# Substitutions in an antibody Fv modelled against a putative pterin-4-alpha-carbinolamine dehydratase

The target was a putative pterin-4-alpha-carbinolamine dehydratase from bacteria. The site was mostly helical, formed by one stretch near each end of the chain and by adjoining loop residues.

Target sequence: MANKLSNDEIQAGLRALPGWSLVEGRIEKVFSFGTYADGVAFAVKVAMAAEKADHHPDSLEILWGKVKVAYVTHSAGGVTKLDLEQAAKVDTLA

Starting Fv: VH: EVQLVQSGAEVKKPGSSVKVSCKASGYTSTKYRASWVRQAPGQGLEWMGEIISIIDLTYYAQKFQGRVTITADESTSTAYMELSSLRSEDTAVYYCARDDLSSEPSIEYWGQGTLVTVSS VL: NFMLTQPHSVSESPGKTVTISCTRSSGSISSNDVQWYQQRPGSAPTTVIYRNNERPSGVPDRFSGSIDSSSNSASLTISGLKTEDEADYYCQSRDLTPVSMVFGGGTKLTVL

Structure prediction before any mutation:
């Protein structure tokens, strides 16, 4: 069971994750794409990685030319190490 | 000012392993990214891999996958790199380069380097 | 997977200005921050520029960095050149597919 991180721990993790930020209790990043189709393909990769990891984004939003990905661990009541690890994995799929 | 101190020079035989340490002195951040970079004589810089001490992930350059292990001891602010199955072409100076993730700005600092000589 | 290409060497006289280029082979130079390292003979590298154009404490303001999207390159500029600036200079940026630190081949700066 992953433990909830302190705010200082979250901020230190986010310093290693360019473009990810803490917003209303979740870590979030918006990814930009030249076409809607490229965004959809990226979102599918994120969804498949989440299935493999058995740890899913709190939200995965496909927008016009953008995809927003958000992580939090509801069972821990906040952001955990697993959320930071999955955020790092998501960066490799862009 | 952060100063990184690496373990001393080593002479190794082919087929053996080496483990190099990298410790912050004068400042004890336990939250950092540590990258390992080597430089063969007369050559440029070659990235080997890294660890982010907060995140349970390491990354290795494909060339070194299976031979390199990078670890961190957060309680002592010390990162380690172990390279196994050494060959003569592994003779190089091995550097650690660290970002202190506990402060803003997170600036990368370099250790003094550790010469590893592989000879029979 | 991209490469960073630097000139092998540059030279210039004391007091003058030199610019060292760093060209990215694929993808945008703006996608990831560029760092610059100075390595004097027999010494470890030290950071002189991070986040494209920022200087660590203790680095003289005659060192500056810039990004040029049109040429897909980064540049290190050293003004008021001093003999102690004679060193090898490396640019570096991160690749995320796969994760790595990508270094340029290095540029030997000679101050004549």
């Amino acid at each position: 069971m992953a433990n909830k991180l302190s705010n200082d721990e979250i901020q230190a993790g986010l310093r290693a994750l360019p473009g990810w930020s803490l917003v209303e209790g979740r870590i979030e990043k918006v990814f930009s794409f030249g076409t809607y189709a490229d965004g959809v393909a990226f979102a599918v990769k994120v969804a498949m990685a989440a299935e493999k990891a058995d740890h899913h984004p709190d939200s995965l939003e496909i927008l016009w030319g953008k995809v927003k990905v958000a992580y939090v661990t509801h069972s821990a009541g906040g952001v955990t190490k697993l959320d930071l690890e999955q955020a790092a994995k998501v960066d490799t799929l862009a | 000012e952060v100063q990184l101190v690496q373990s001393g020079a080593e002479v190794k035989k082919p087929g053996s392993s080496v483990k190099v340490s990298c410790k912050a002195s004068g400042y004890t951040s336990t939250k950092y990214r540590a990258s390992w970079v080597r430089q063969a004589p007369g050559q440029g810089l070659e990235w080997m891999g890294e660890i982010i001490s907060i995140i349970d992930l390491t990354y290795y350059a494909q060339k070194f996958q299976g031979r390199v292990t990078i670890t961190a001891d957060e309680s002592t602010s010390t990162a380690y790199m172990e390279l196994s199955s050494l060959r003569s072409e592994d003779t190089a100076v091995y550097y650690c380069a660290r970002d202190d993730l506990s402060s803003e700005p997170s600036i990368e600092y370099w250790g003094q380097g550790t010469l590893v000589t592989v000879s029979s | 997977n991209f490469m960073l290409t630097q000139p092998h060497s540059v030279s210039e006289s004391p007091g003058k200005t030199v610019t060292i280029s760093c060209t990215r082979s694929s993808g945008s130079i703006s996608s990831n921050d560029v760092q610059w390292y100075q390595q004097r003979p027999g010494s470890a590298p030290t950071t002189v520029i991070y986040r494209n154009n920022e200087r660590p404490s203790g680095v003289p303001d005659r060192f500056s960095g810039s990004i040029d999207s049109s040429s897909n390159s980064a540049s290190l500029t050293i003004s008021g050149l001093k003999t102690e600036d004679e060193a090898d200079y490396y640019c570096q940026s991160r690749d995320l597919t796969p994760v790595s630190m990508v270094f340029g081949g290095g540029t030997k700066l000679t101050v004549l």

Antibody residues are labelled VH or VL and numbered sequentially along each chain. All structures and binding changes were computed, and none was measured experimentally. Each design carried one substitution and was compared with the best design so far, from which it was made.

## CDR-H3 and CDR-L3

Substituting L to W at position 101 of VH produced a large predicted loss. In CDR-H3, VH L101 had rested against target A12, R15 and A16, with a backbone hydrogen bond to R15. The tryptophan variant could not be placed reliably on the target. Its indole was probably too bulky for a position so close to the helix.

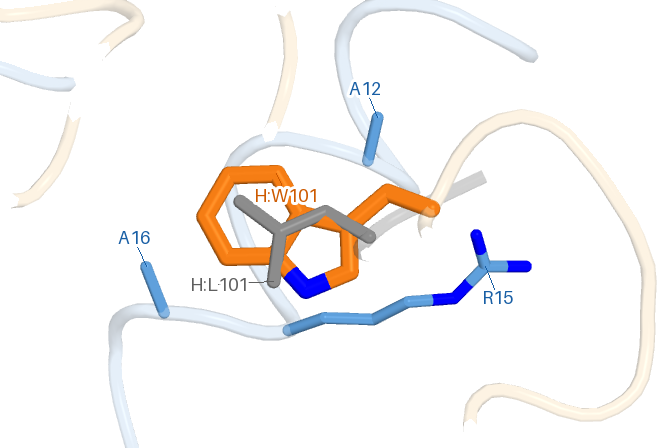
L to W at VH position 101 beside target A12, R15 and A16, with the old side chain gray, the new one orange and target residues blue. Only one of the repeated predictions is pictured each time, with dashes for its possible hydrogen bonds; some don't hold up in repeat predictions, and the text doesn't count them.

The design with L to G at position 96 of VL came out behind in the prediction. VL L96, in CDR-L3, had only grazed target D91 and T92, yet without it the modelled complex was uncertain. Glycine may have loosened the loop as well as removing a small contact surface.

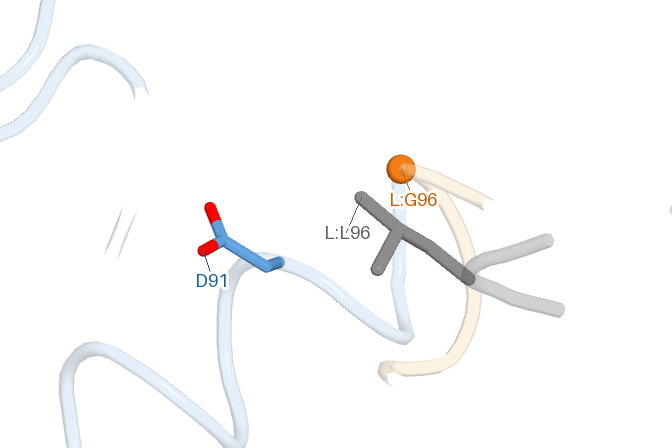
L to G at VL position 96, with target D91.

## CDR-H2

For I to N at position 54 of VH, the predicted effect was strongly negative. The isoleucine had made only light contact with target E9, A12, G13 and K81, and the variant had no dependable binding geometry. Those contacts hardly explained the size of the loss, although a polar amide may be costly to shield from water beside alanine and glycine.

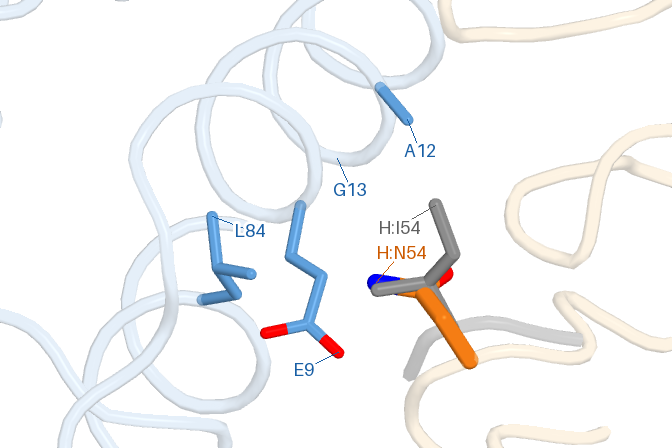
I to N at VH position 54, overlaid on the earlier pose, with target E9, A12, G13 and L84.

Predicted affinity was much lower with I to G at position 55 of VH. The isoleucine had lain against target L84, pairing two hydrophobic side chains. Glycine cannot supply that surface and adds backbone flexibility, either of which could explain why the variant's placement was unresolved.

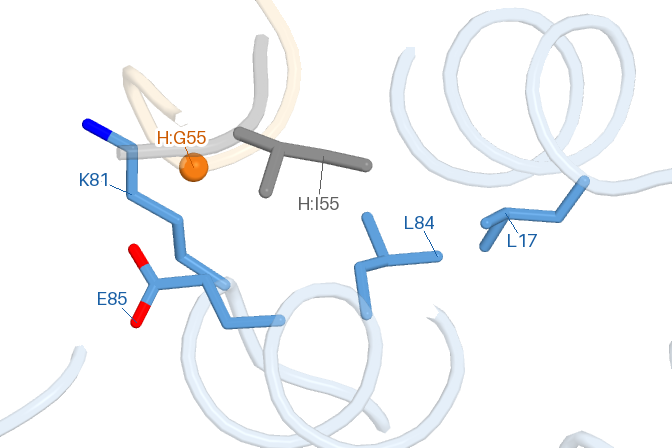
I to G at VH position 55, overlaid on the earlier pose, with target L17, K81, L84 and E85.

Changing S to T at position 53 of VH gave a predicted gain and was carried forward. Neither residue touched the target consistently, so direct contacts did not explain the result. The branched threonine may have steadied CDR-H2 and helped position the isoleucines on either side.

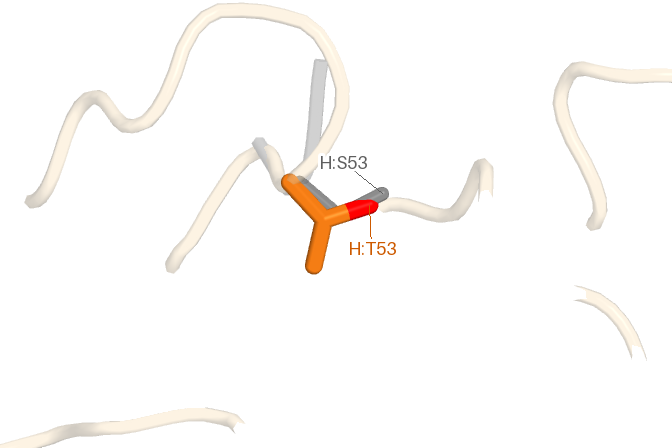
S to T at VH position 53, with no target residue near enough to draw.

## VH contacts around target A16

The substitution R to L at position 33 of VH was predicted to weaken binding greatly. From CDR-H1, the arginine had leaned on target A16 and hydrogen-bonded to its backbone. Leucine is shorter and has no side-chain donor, and the variant yielded no trustworthy complex, suggesting that the reach and polar tip of arginine mattered.

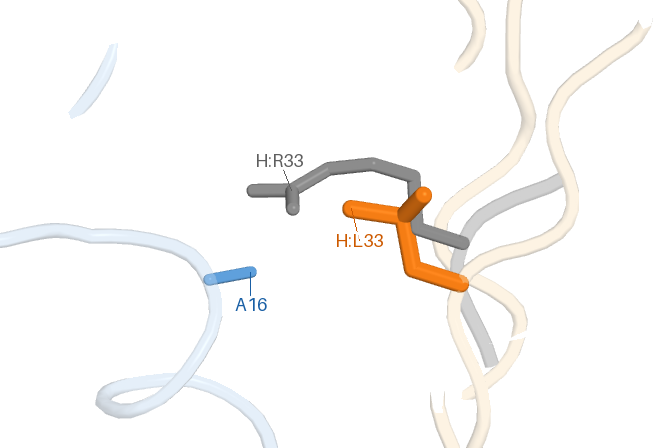
R to L at VH position 33, with target A16.

With L to Y at position 101 of VH, the design came out far behind in the prediction. The leucine's fit against target A12, R15 and A16 gave way to an uncertain arrangement. As with tryptophan, a large aromatic ring appeared poorly suited to the space.

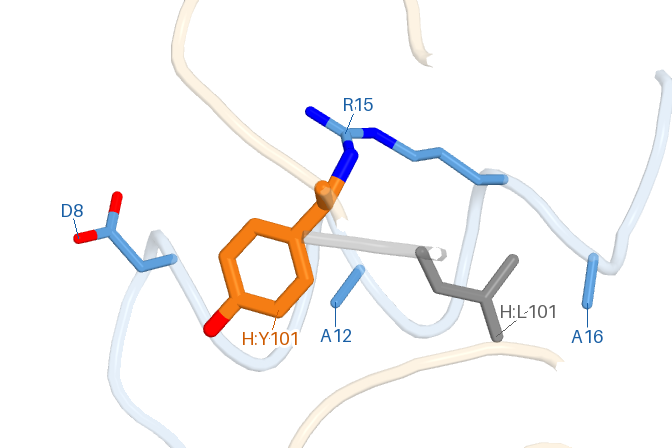
L to Y at VH position 101, with target D8, A12, R15 and A16.

## CDR-L3

The predicted effect of P to R at position 98 of VL was negative. Neither residue held a steady contact, but the interface shifted elsewhere. VL L96 exchanged target D91 for P18, VL T97 lost target T92, and VH L101 lost target A16. The rigid proline had probably maintained a loop shape that supported the earlier arrangement.

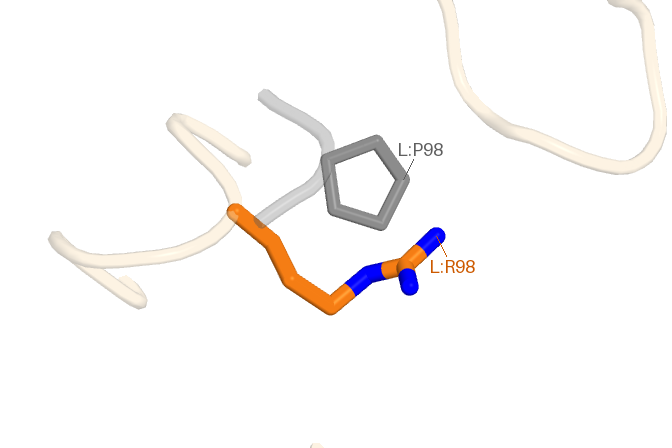
P to R at VL position 98, with no target residue within drawing range.

Substituting T to H at position 97 of VL left predicted affinity about the same, and threonine was retained. Both side chains sat against target T92, suggesting that this contact tolerated polar residues of different shapes.

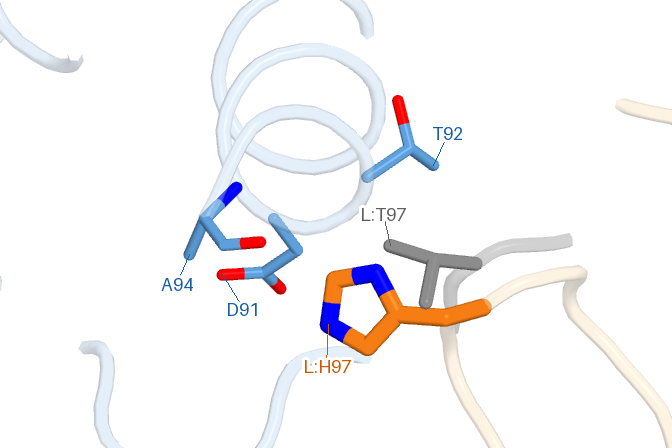
T to H at VL position 97, with target D91, T92 and A94.

## VH contacts around target E9

A large predicted loss followed I to R at position 54 of VH. In the best design so far, the isoleucine nestled against target E9 and G13, whereas the arginine variant could not be positioned with confidence. A nearby glutamate was thus not enough to favor a positive charge. Together with the asparagine result, this suggested a preference for a compact nonpolar side chain.

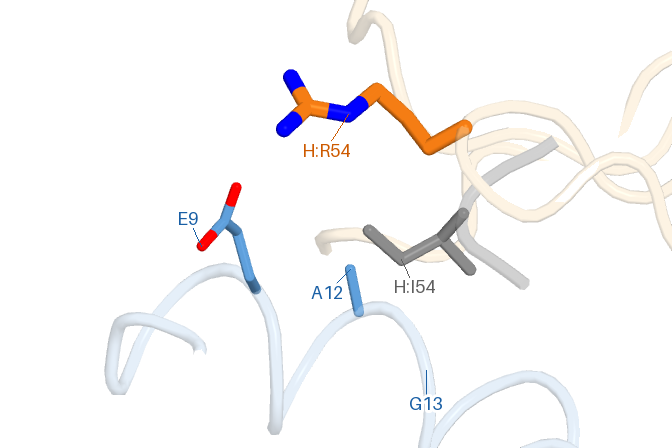
I to R at VH position 54, overlaid on the earlier pose, with target E9, A12 and G13.

The substitution K to Y at position 31 of VH was predicted to strengthen binding, and it was kept alongside VH T53. In CDR-H1, the lysine had lain against target E9 and A12. Tyrosine preserved both contacts and added a hydrogen bond to E9. Its rigid ring plausibly covered the helix surface well while presenting a hydroxyl to the glutamate.

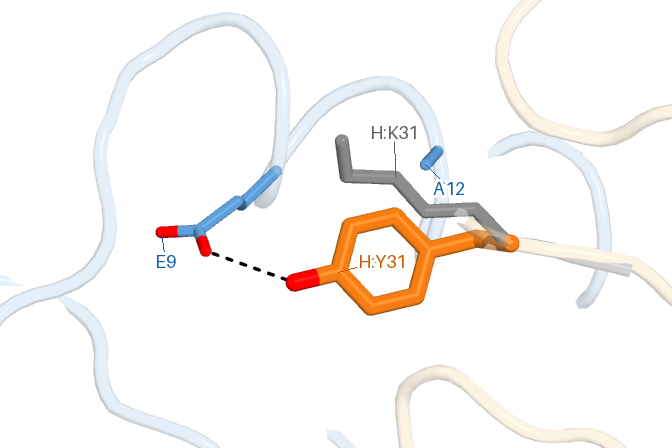
K to Y at VH position 31, with target E9 and A12.

## CDR-H3

The design with E to T at position 108 of VH came out roughly level in the prediction and was not adopted. Neither side chain engaged the target consistently, so the charge here seemed to matter little.

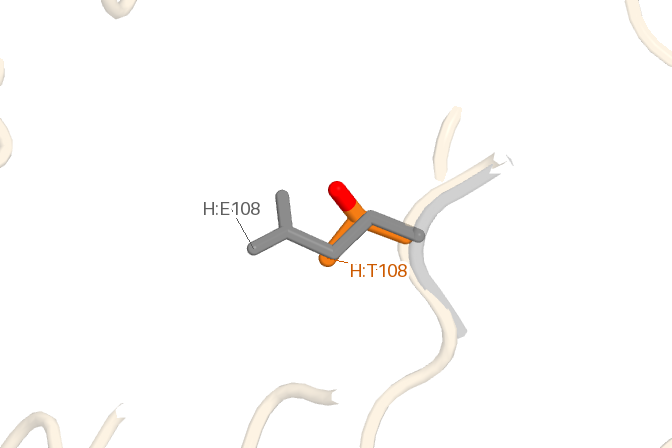
E to T at VH position 108, with no target residue close enough to show.

For S to Q at position 102 of VH, the predicted effect was essentially neutral. Serine had brushed target R15, and the longer glutamine brushed A12 as well. The extra contact was apparently too light to help, and serine remained.

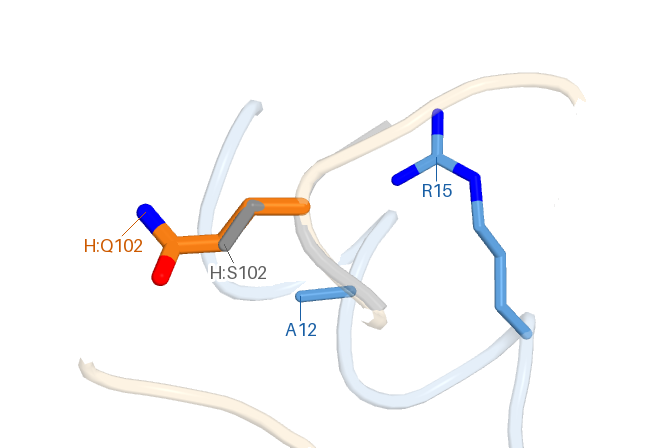
S to Q at VH position 102, with target A12 and R15.

Changing S to E at position 102 of VH also left predicted affinity about unchanged. Like serine, glutamate only skimmed target R15, forming no salt bridge despite the complementary charge. The side chain may have been largely exposed to solvent, and serine was again kept.

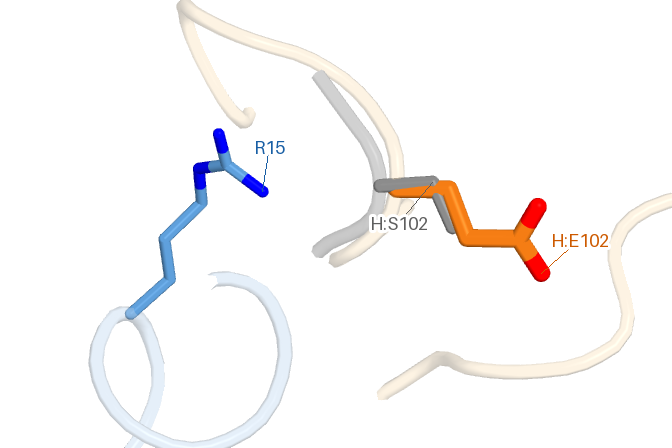
S to E at VH position 102, with target R15.

## The VL loops and CDR-H1

Predicted affinity was lower with V to L at position 99 of VL. The CDR-L3 valine had lightly touched target T92, whereas leucine, although longer, made no lasting contact. So faint a contact was an incomplete explanation, and the branching of valine close to the backbone may also have supported the loop.

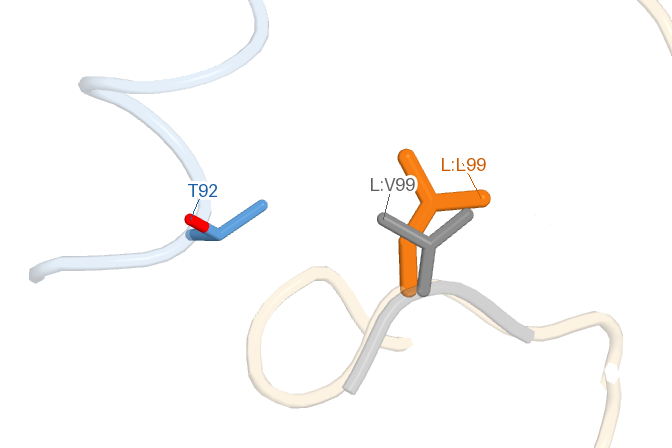
V to L at VL position 99, with target T92.

Substituting R to A at position 33 of VH caused a large predicted loss. Alanine retained neither the contact with target A16 nor the hydrogen bond to its backbone, and VL T97 also parted from target T92. With both leucine and alanine disfavored, the arginine's hydrogen bond seemed likely to help seat the whole Fv.

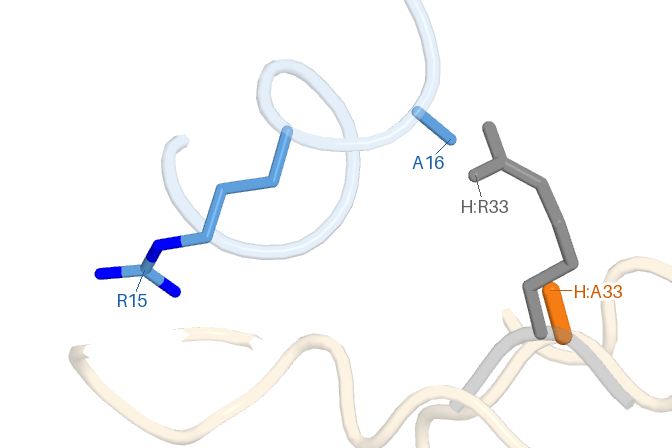
R to A at VH position 33, with target R15 and A16.

The design with Y to R at position 31 of VH came out behind in the prediction. Arginine still met target E9 and A12, and a salt bridge to E9 replaced the tyrosine's hydrogen bond. Since tyrosine outranked both lysine and arginine, ring shape may have counted for more than charge, with an exposed ion pair offering little net benefit in water.

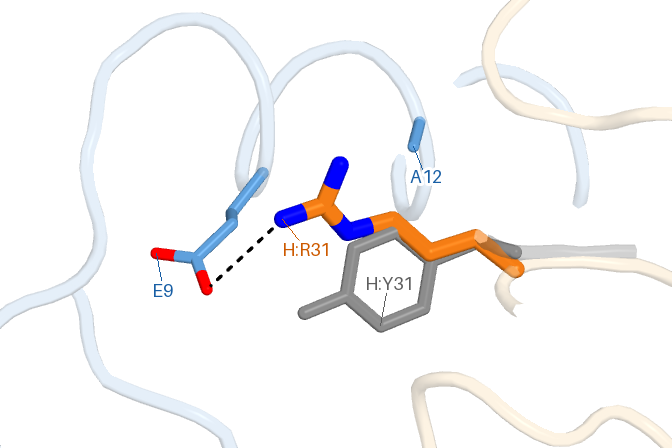
Y to R at VH position 31, with target E9 and A12.

For N to L at position 32 of VL, the predicted effect was positive, and the substitution was kept. The CDR-L1 asparagine had made no stable contact, whereas leucine settled against P18 in a target loop. The nonpolar proline ring suits an aliphatic partner, so the gain probably reflected added hydrophobic contact.

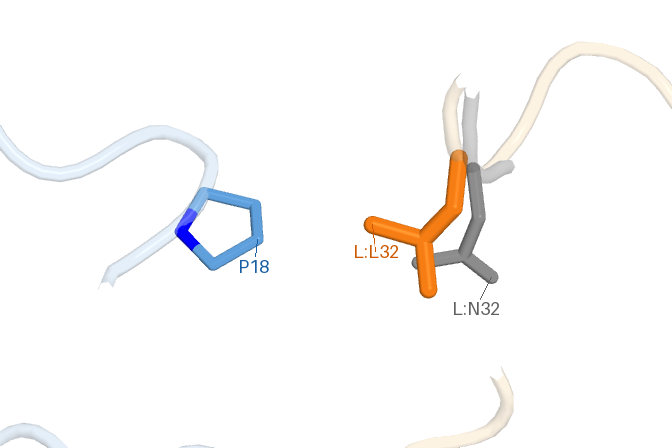
N to L at VL position 32, with target P18.

## The whole interface

The best design overall combined S to T at position 53 of VH, K to Y at position 31 of VH and N to L at position 32 of VL. It came out far ahead of the starting Fv in the prediction, and its interface was modelled with confidence.

Final Fv: VH: EVQLVQSGAEVKKPGSSVKVSCKASGYTSTYYRASWVRQAPGQGLEWMGEIITIIDLTYYAQKFQGRVTITADESTSTAYMELSSLRSEDTAVYYCARDDLSSEPSIEYWGQGTLVTVSS VL: NFMLTQPHSVSESPGKTVTISCTRSSGSISSLDVQWYQQRPGSAPTTVIYRNNERPSGVPDRFSGSIDSSSNSASLTISGLKTEDEADYYCQSRDLTPVSMVFGGGTKLTVL

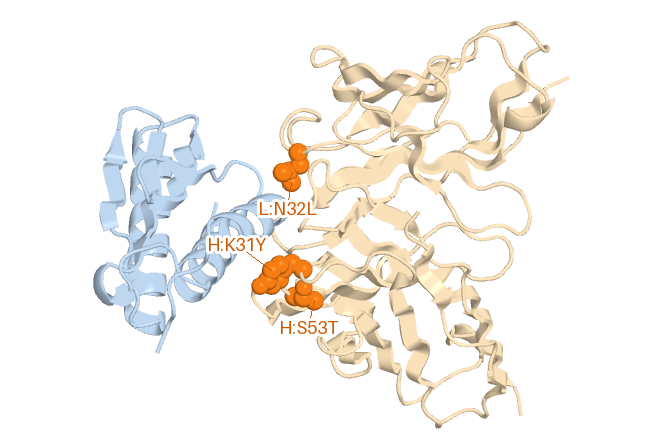
The final complex, with the target pale blue, the binder pale orange and side chains that differ from the start as orange spheres.

The predictions favored a binder closely fitted to the target helix from E9 to A16. At its center, they favored a medium-sized aliphatic residue, VH L101, against target A12, R15 and A16, and a long hydrogen-bond donor, VH R33, reaching the A16 backbone. Target R15 was also held by a salt bridge from VH E104 and backbone hydrogen bonds from VH L101 and S103, although VH positions 103 and 104 were not varied. Beside target E9, the hydrogen-bonding aromatic VH Y31 was preferred to a positive charge.

Around this center, the predictions favored aliphatic side chains: VH I54 on target G13, VH I55 on target L84 and E85, VL L32 on target P18 and VL L96 on target D91. VH I52, which was not varied, covered target A16. Threonine or histidine served at VL position 97 against target T92, while VH T53, VL P98 and VL V99 were preferred, possibly for loop shape.

The changes to avoid, according to the predictions, were large aromatics at VH position 101, polar or charged residues at VH position 54, glycine at VH position 55 or VL position 96, and removal of the arginine at VH position 33.